Q: The target is a WXG100 family type VII secretion protein from Butyrivibrio. Where does the 66-residue minibinder sit on it?

Target: MAETTGFVGMDVTDVDTQVTLLGTVADNMDELVTSVAGLQAPLEENWKGIEATAATDYLNTLATKMADMSENLRAIASWVTTTKEGYEEVAAQGAQAYGGEA

Starting binder: MSKDEKARKEFMERMKKIEEIIKAQAKTVSSPRKYVKSWAKANGGSDDKQIKKMKKSNEDLAEVVE

A model of the two together, with the target as the first chain:
């Protein structure tokens, strides 16, 4: 008999994998923000005028959106971890108590 | 190739790599988002708003790189 940890609709072993993916993507987004910041100086040195302003605006927008995504991903990962731990605790208590009302 | 042309080519190549990585990350996060949404709905979770916000951030980012 296979025991589940209280998760419904998904494989139970996937929770840790999904949390890790969220953290990895968040880390990658933080790295990308740094990469975009590194493009600012070459842009200013090589381009002038309206084209350079548009490119700078694009880079700033990317950095902002990537930072926002990183923050959102970390918040979700934290929420999932906390919720998973709560369900594991309830399941363990139920299994110890009686497993059924008879 | 002139210094200016080489610098511009390098910038455009770095931009293309960054944009490719952004698109890959946006695709990668789709699975965890759907997983968490299904789990939260099935277990009565109230964090659907945060999941929708993540989806919107992902869509906004994808739009920017197009």
């Amino acid at each position: 008999m296979a025991e589940t940890t209280g998760f419904v609709g998904m494989d139970v072993t996937d929770v840790d994998t999904q949390v890790t993916l969220l953290g990895t993507v968040a880390d990658n987004m933080d790295e990308l923000v740094t990469s975009v910041a590194g493009l600012q100086a070459p842009l200013e040195e090589n381009w002038k005028g309206i084209e350079a302003t548009a490119a700078t605006d694009y880079l700033n927008t990317l950095a902002t959106k990537m930072a926002d995504m990183s923050e959102n991903l970390r918040a979700i990962a934290s929420w999932v971890t906390t919720t998973k731990e709560g369900y594991e605790e309830v399941a363990a208590q139920g299994a110890q108590a009686y497993g059924g009302e008879a | 190739m002139s210094k200016d042309e080489k610098a511009r080519k390098e910038f455009m190549e770095r931009m293309k790599k960054i944009e490719e990585i952004i698109k890959a990350q946006a695709k990668t996060v789709s699975s965890p988002r759907k997983y968490v949404k299904s789990w939260a709905k099935a277990n009565g979770g109230s964090d659907d708003k945060q999941i929708k916000k993540m989806k919107k951030s992902n869509e906004d980012l994808a739009e920017v790189v197009e």

A: Its two helices lie along an extended, mostly helical and largely nonpolar surface, running from target W47 past Y58 and M69 to W79. All structures and effects described here are computed predictions for the interface, not measurements. Each mutant is compared with the baseline, the best design so far.

Q: What does V29I/A42P/Q50D do?

A: Predicted binding is essentially unchanged. Binder I29 keeps target L73 and adds L22, V25 and M69. In the binder, P42 has no stable partner, while D50 gains a backbone hydrogen bond to target N72 and S57 loses its bond there. The baseline stays.

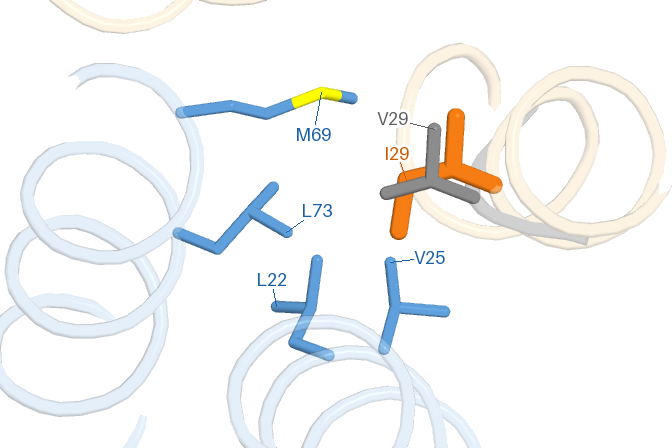
V29I, with the old side chain gray, the new one orange, and target L22, V25, M69 and L73 blue. Each close-up shows one of several predicted models, with close polar atoms joined by dashes; the text follows the consensus of the predictions, so the two can differ.

Q: And F11L, in the first helix?

A: Computed binding holds level. Leucine keeps target L43 and trades L39, W47 and L59 for P42, suggesting that the aromatic ring is dispensable.

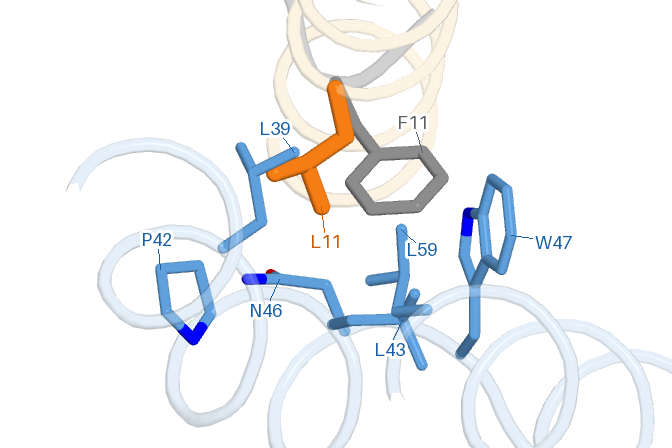
F11L beside target L39, P42, L43, W47 and L59.

Q: What about A40G/A42L?

A: Predicted affinity is about the same. Glycine gives up most of alanine's contact with target W79, and the leucine finds no lasting partner.

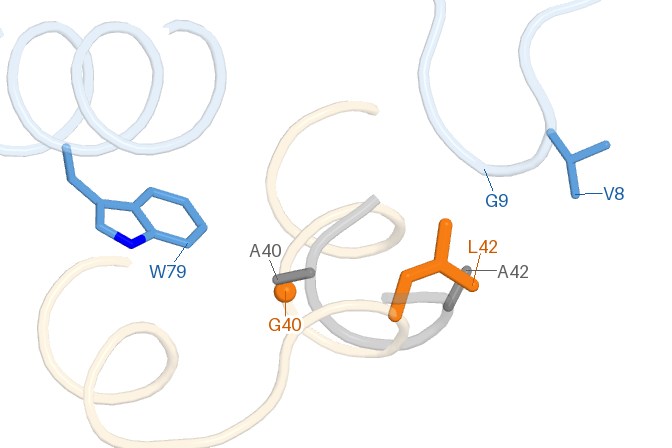
A40G/A42L near target V8, G9 and W79.

Q: How does N43M fare?

A: It is expected to leave affinity much as it is. Methionine loses the hydrogen bond to target Y87 but lies against F7, T83 and Y87, perhaps an even exchange.

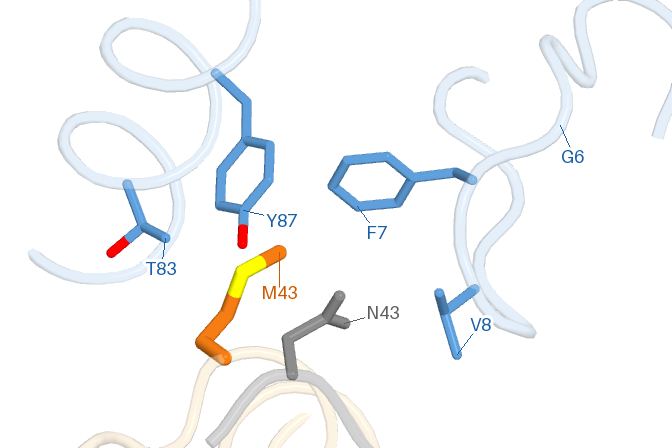
N43M with target F7, T83 and Y87.

Q: What happens with M12V/I22M/V64Y?

A: It is predicted to weaken binding and is dropped. In the baseline, binder M12 meets target W47, I22 meets target L62 and M66, and V64 meets target Y58, T61 and L62. The mutant cannot be placed reliably on the target, so its contacts offer no explanation.

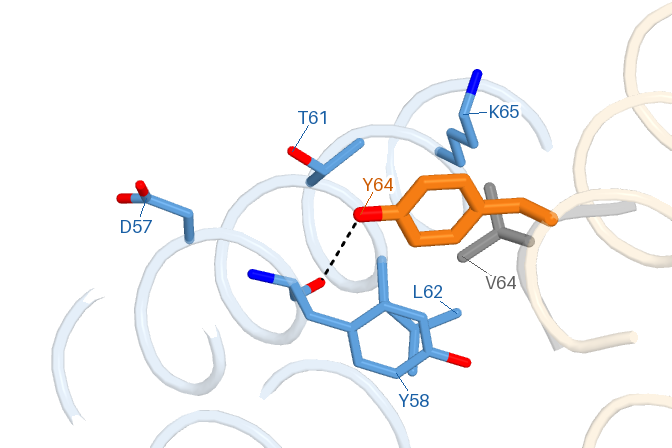
V64Y among target Y58, T61, L62 and K65.

Q: And W39F?

A: Predicted binding hardly moves. Phenylalanine retains target F7, W79 and T83 and exchanges Y87 for M10 and V80, so a smaller ring seems sufficient for this patch.

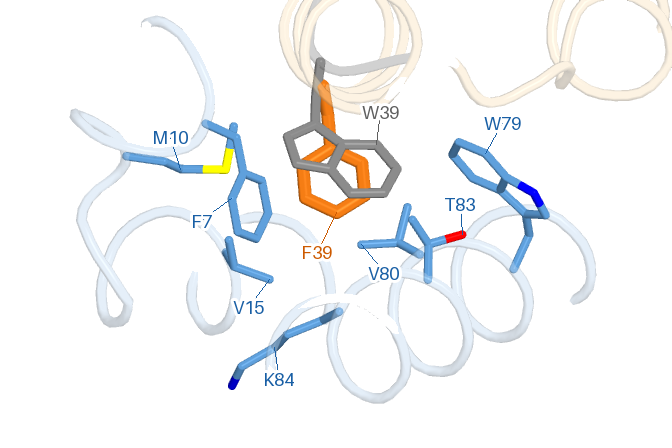
W39F beside target F7, M10, W79, V80 and T83.

Q: What does Q50F do in the second helix?

A: Computed affinity is similar. Glutamine only grazes target A75 and I76, whereas phenylalanine rests against both and W79. Binder V36 loses target W79, which may offset the gain.

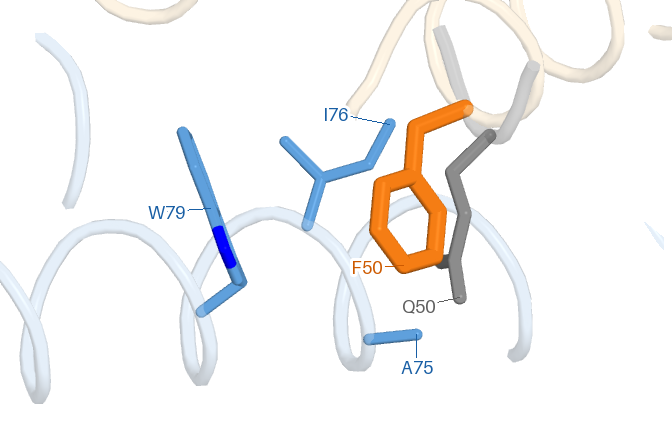
Q50F with target A75, I76 and W79.

Q: How about F11I?

A: Predicted binding is unchanged. Like leucine, isoleucine touches target P42 and L43 and gives up the ring's other contacts.

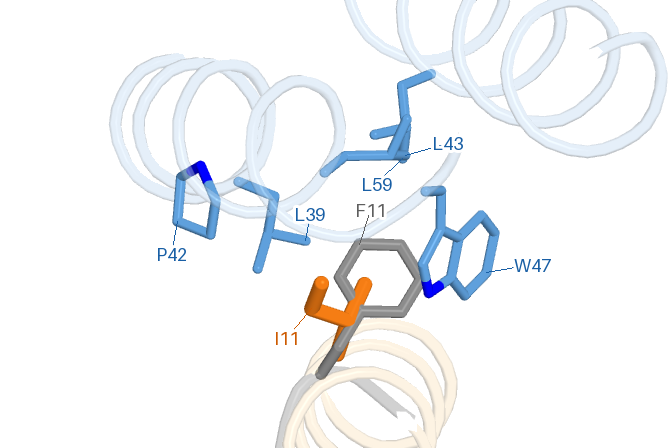
F11I near target L39, P42, L43, W47 and L59.

Q: And A40I/V64I?

A: Expected affinity stays level. Binder I40 touches target W79 as alanine does, and I64 keeps target Y58 and L62 while trading T61 for K65. The starting design remains the baseline.

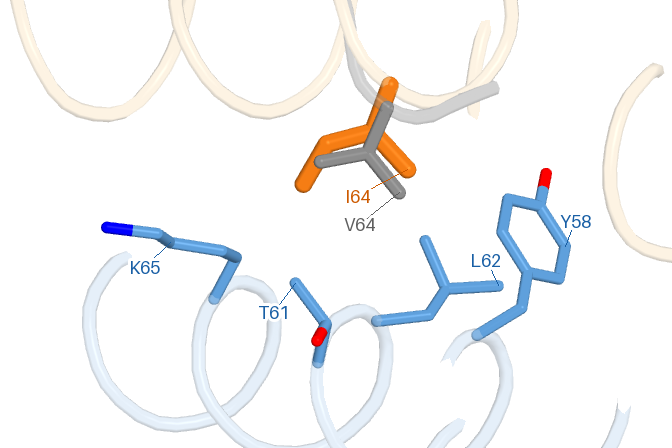
V64I beside target Y58, T61, L62 and K65.

Q: What comes of Y35W/M54L/D60E?

A: It is predicted to strengthen binding and becomes the baseline. Binder W35 gains a hydrogen bond to target D14 and exchanges M10 for V80. Binder L54 adds target M69 to its nonpolar neighbors L73 and I76, and E60 preserves the salt bridge with target K65. Binder S57 loses its hold on target M69 and N72. The larger ring and the leucine's fit may both help, but no mutation can be credited alone.

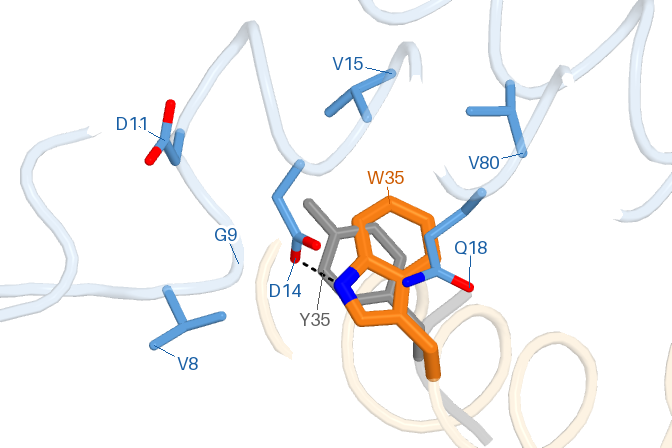
Y35W with target D14, V15, Q18 and V80.

Q: What about V64L?

A: Computed binding goes up, and the mutation is carried forward. Leucine stays against target L62 and K65, and a backbone hydrogen bond to Y58 replaces valine's packing with Y58 and T61. Since the isoleucine mutant shows no gain, shape may matter more than size: leucine branches farther from the backbone and generally suits helices better.

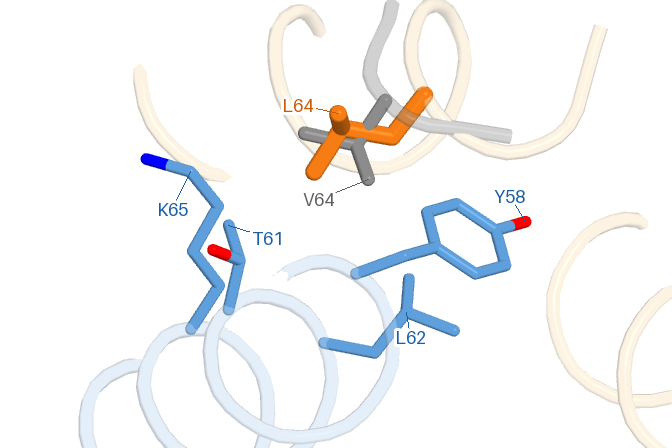
V64L among target Y58, T61, L62 and K65.

Q: And M15I/S31P?

A: Predicted affinity is lower, so neither is kept. Binder I15 retains target Y58 and L59 but loses L39, and P31 loses serine's faint contact with target Q18. Isoleucine's shorter reach or proline's strain on the helix could be responsible.

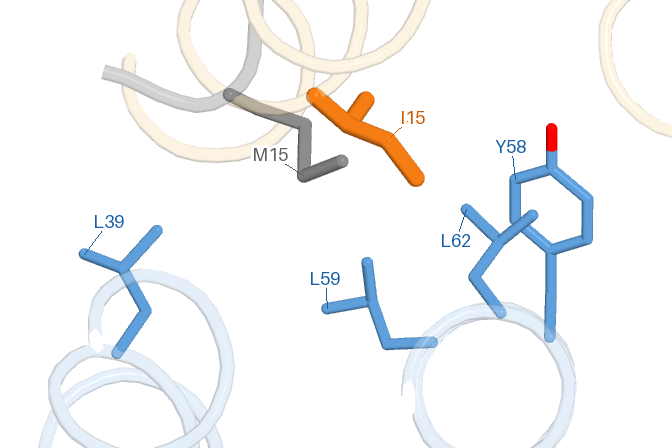
M15I near target L39, Y58, L59 and L62.

Q: How does W39L/S57Q fare?

A: Predicted binding is improved, making this the baseline. Binder L39 keeps target W79, V80 and T83 and adds the nonpolar F7 and M10. Where serine has no stable partner, binder Q57 reaches target M69 and hydrogen bonds to N72 and the backbone of D68. Either mutation could contribute, and the gain comes although binder W35 loses its bond to target D14.

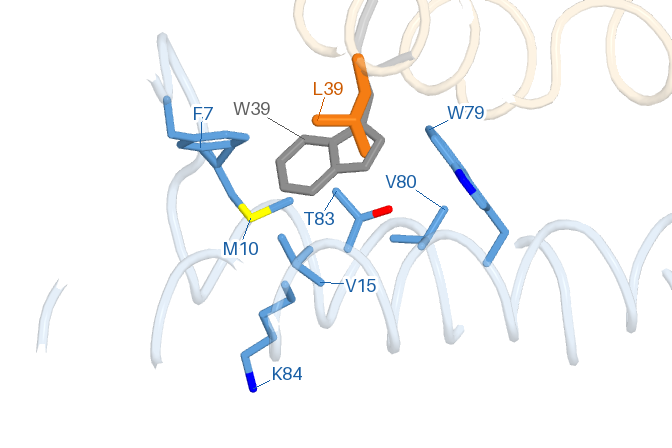
W39L with target F7, M10, W79, V80 and T83.

Q: What does Q50K do?

A: Computed binding is about the same, and the baseline stays. Lysine keeps the backbone hydrogen bond to target N72 and the contact with I76, adding only A75.

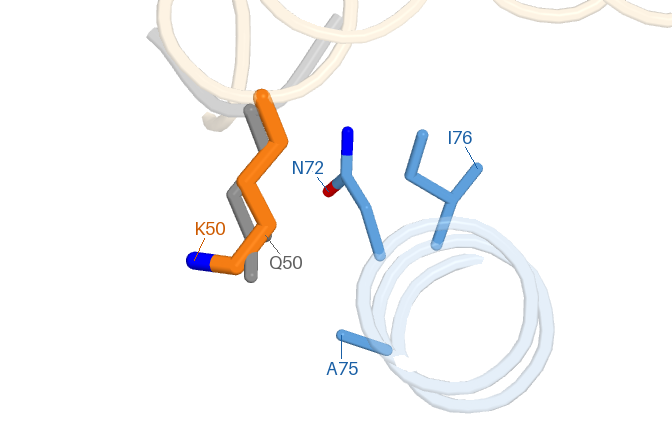
Q50K beside target N72, A75 and I76.

Q: And L64Y?

A: It is expected to reduce affinity sharply, so leucine stays. Tyrosine still meets target Y58, T61, L62 and K65 and even hydrogen bonds to the backbone of Y58, so the contacts do not explain the loss. The ring may be too bulky here, which would also fit the earlier mutant containing V64Y.

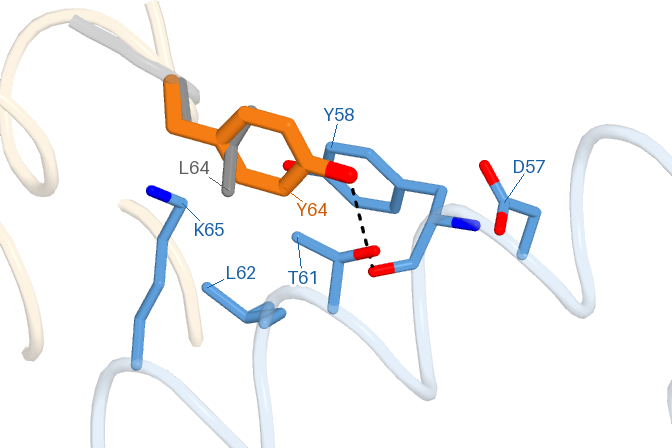
L64Y among target Y58, T61, L62 and K65.

Q: What happens with A42T/Q57M?

A: Computed binding goes down steeply, and the pair is discarded. Methionine touches target M69, N72 and L73 but lacks glutamine's hydrogen bonds, while threonine only brushes target V8 and Y87. The lost bonds are the likelier cause, since other mutants tolerate changes at binder position 42, though Q57M is not isolated.

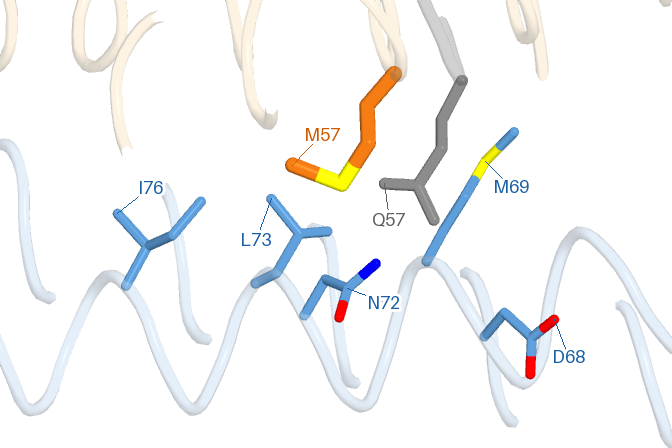
Q57M with target D68, M69, N72 and L73.

Q: How about I21E/Q50K?

A: Predicted affinity holds steady. Glutamate touches target L32 as isoleucine does, presumably through its carbon stem, and lysine again adds target A75. Neither is adopted.

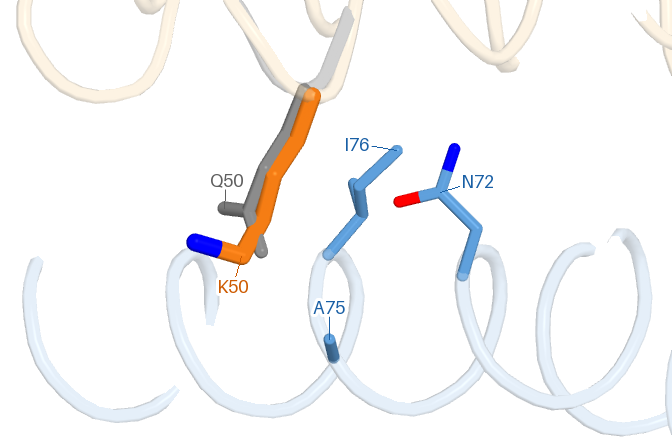
Q50K near target N72, A75 and I76.

Q: And R14E/Q25E/V36A?

A: Predicted binding is greatly reduced, and the baseline stands. Binder E14 still touches target L39, and E25 keeps the hydrogen bond to target N28 but loses M29. Valine at binder position 36 nestles among target I76, W79 and V80, whereas alanine scarcely reaches W79. A gap there, the added negative charge, or both may be the cause.

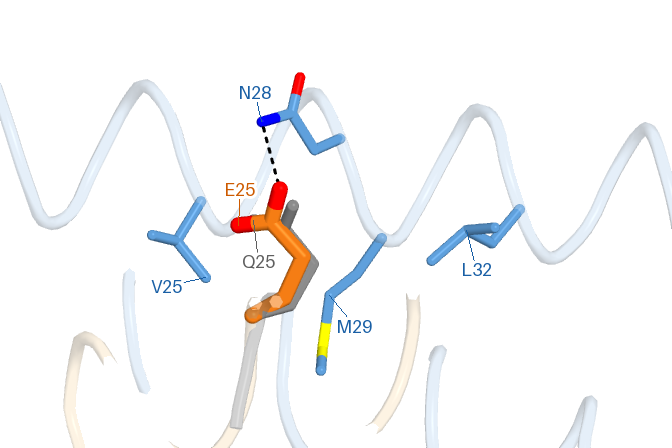
Q25E beside target V25, N28, M29 and L32.

Q: What does F11L/P32L do?

A: Expected affinity is much the same, so neither is retained. Binder L11 again settles by target P42 and L43, and the leucine replacing proline keeps target L21 and L22.

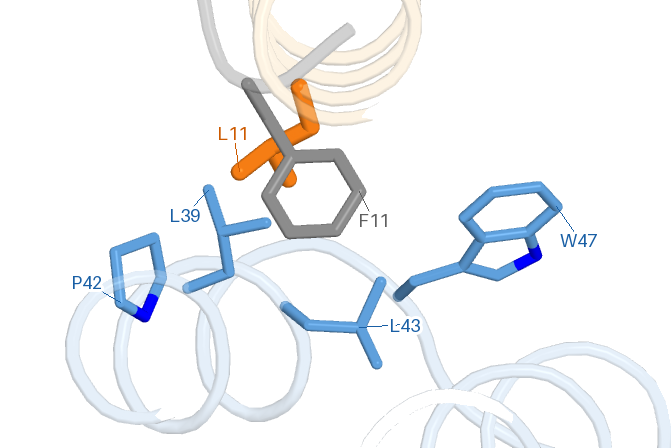
F11L with target L39, P42, L43 and W47.

Q: Which design is best overall?

A: The one carrying Y35W/W39L/M54L/S57Q/D60E/V64L. Its predicted binding is far stronger than the starting design's, and its interface is modelled with confidence.

Its sequence: MSKDEKARKEFMERMKKIEEIIKAQAKTVSSPRKWVKSLAKANGGSDDKQIKKLKKQNEELAELVE

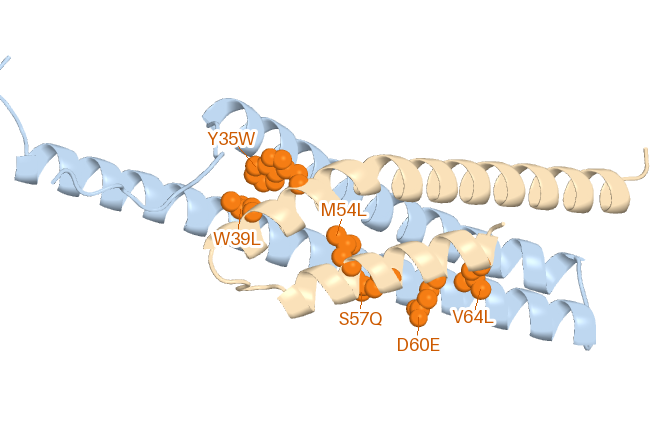
The whole final complex, with the target pale blue, the binder pale orange, and side chains that differ from the start as orange spheres.

Q: What does this target want from a binder?

A: The predictions favor a long nonpolar face with well-placed polar groups. At one end, binder W35, V36 and L39 cover the patch around target V15, W79 and V80. Farther along the first helix, binder M15, I18 and I22 continue that face, and Q25 hydrogen bonds to target N28.

On the binder's second helix, they favor leucine at 54, a hydrogen-bonding glutamine at 57, an acidic residue at 60 facing target K65, and leucine at 64. Only the gain at 64 is traced to a single mutation.

Binder positions 11, 21, 32, 40, 43 and 50 tolerate the substitutions tried, and extra contacts alone do not ensure higher predicted affinity. The predictions argue most directly against tyrosine at 64. From combined mutations, they also caution against removing the amide at 57, pairing isoleucine at 15 with proline at 31, and shrinking 36 while making 14 and 25 acidic.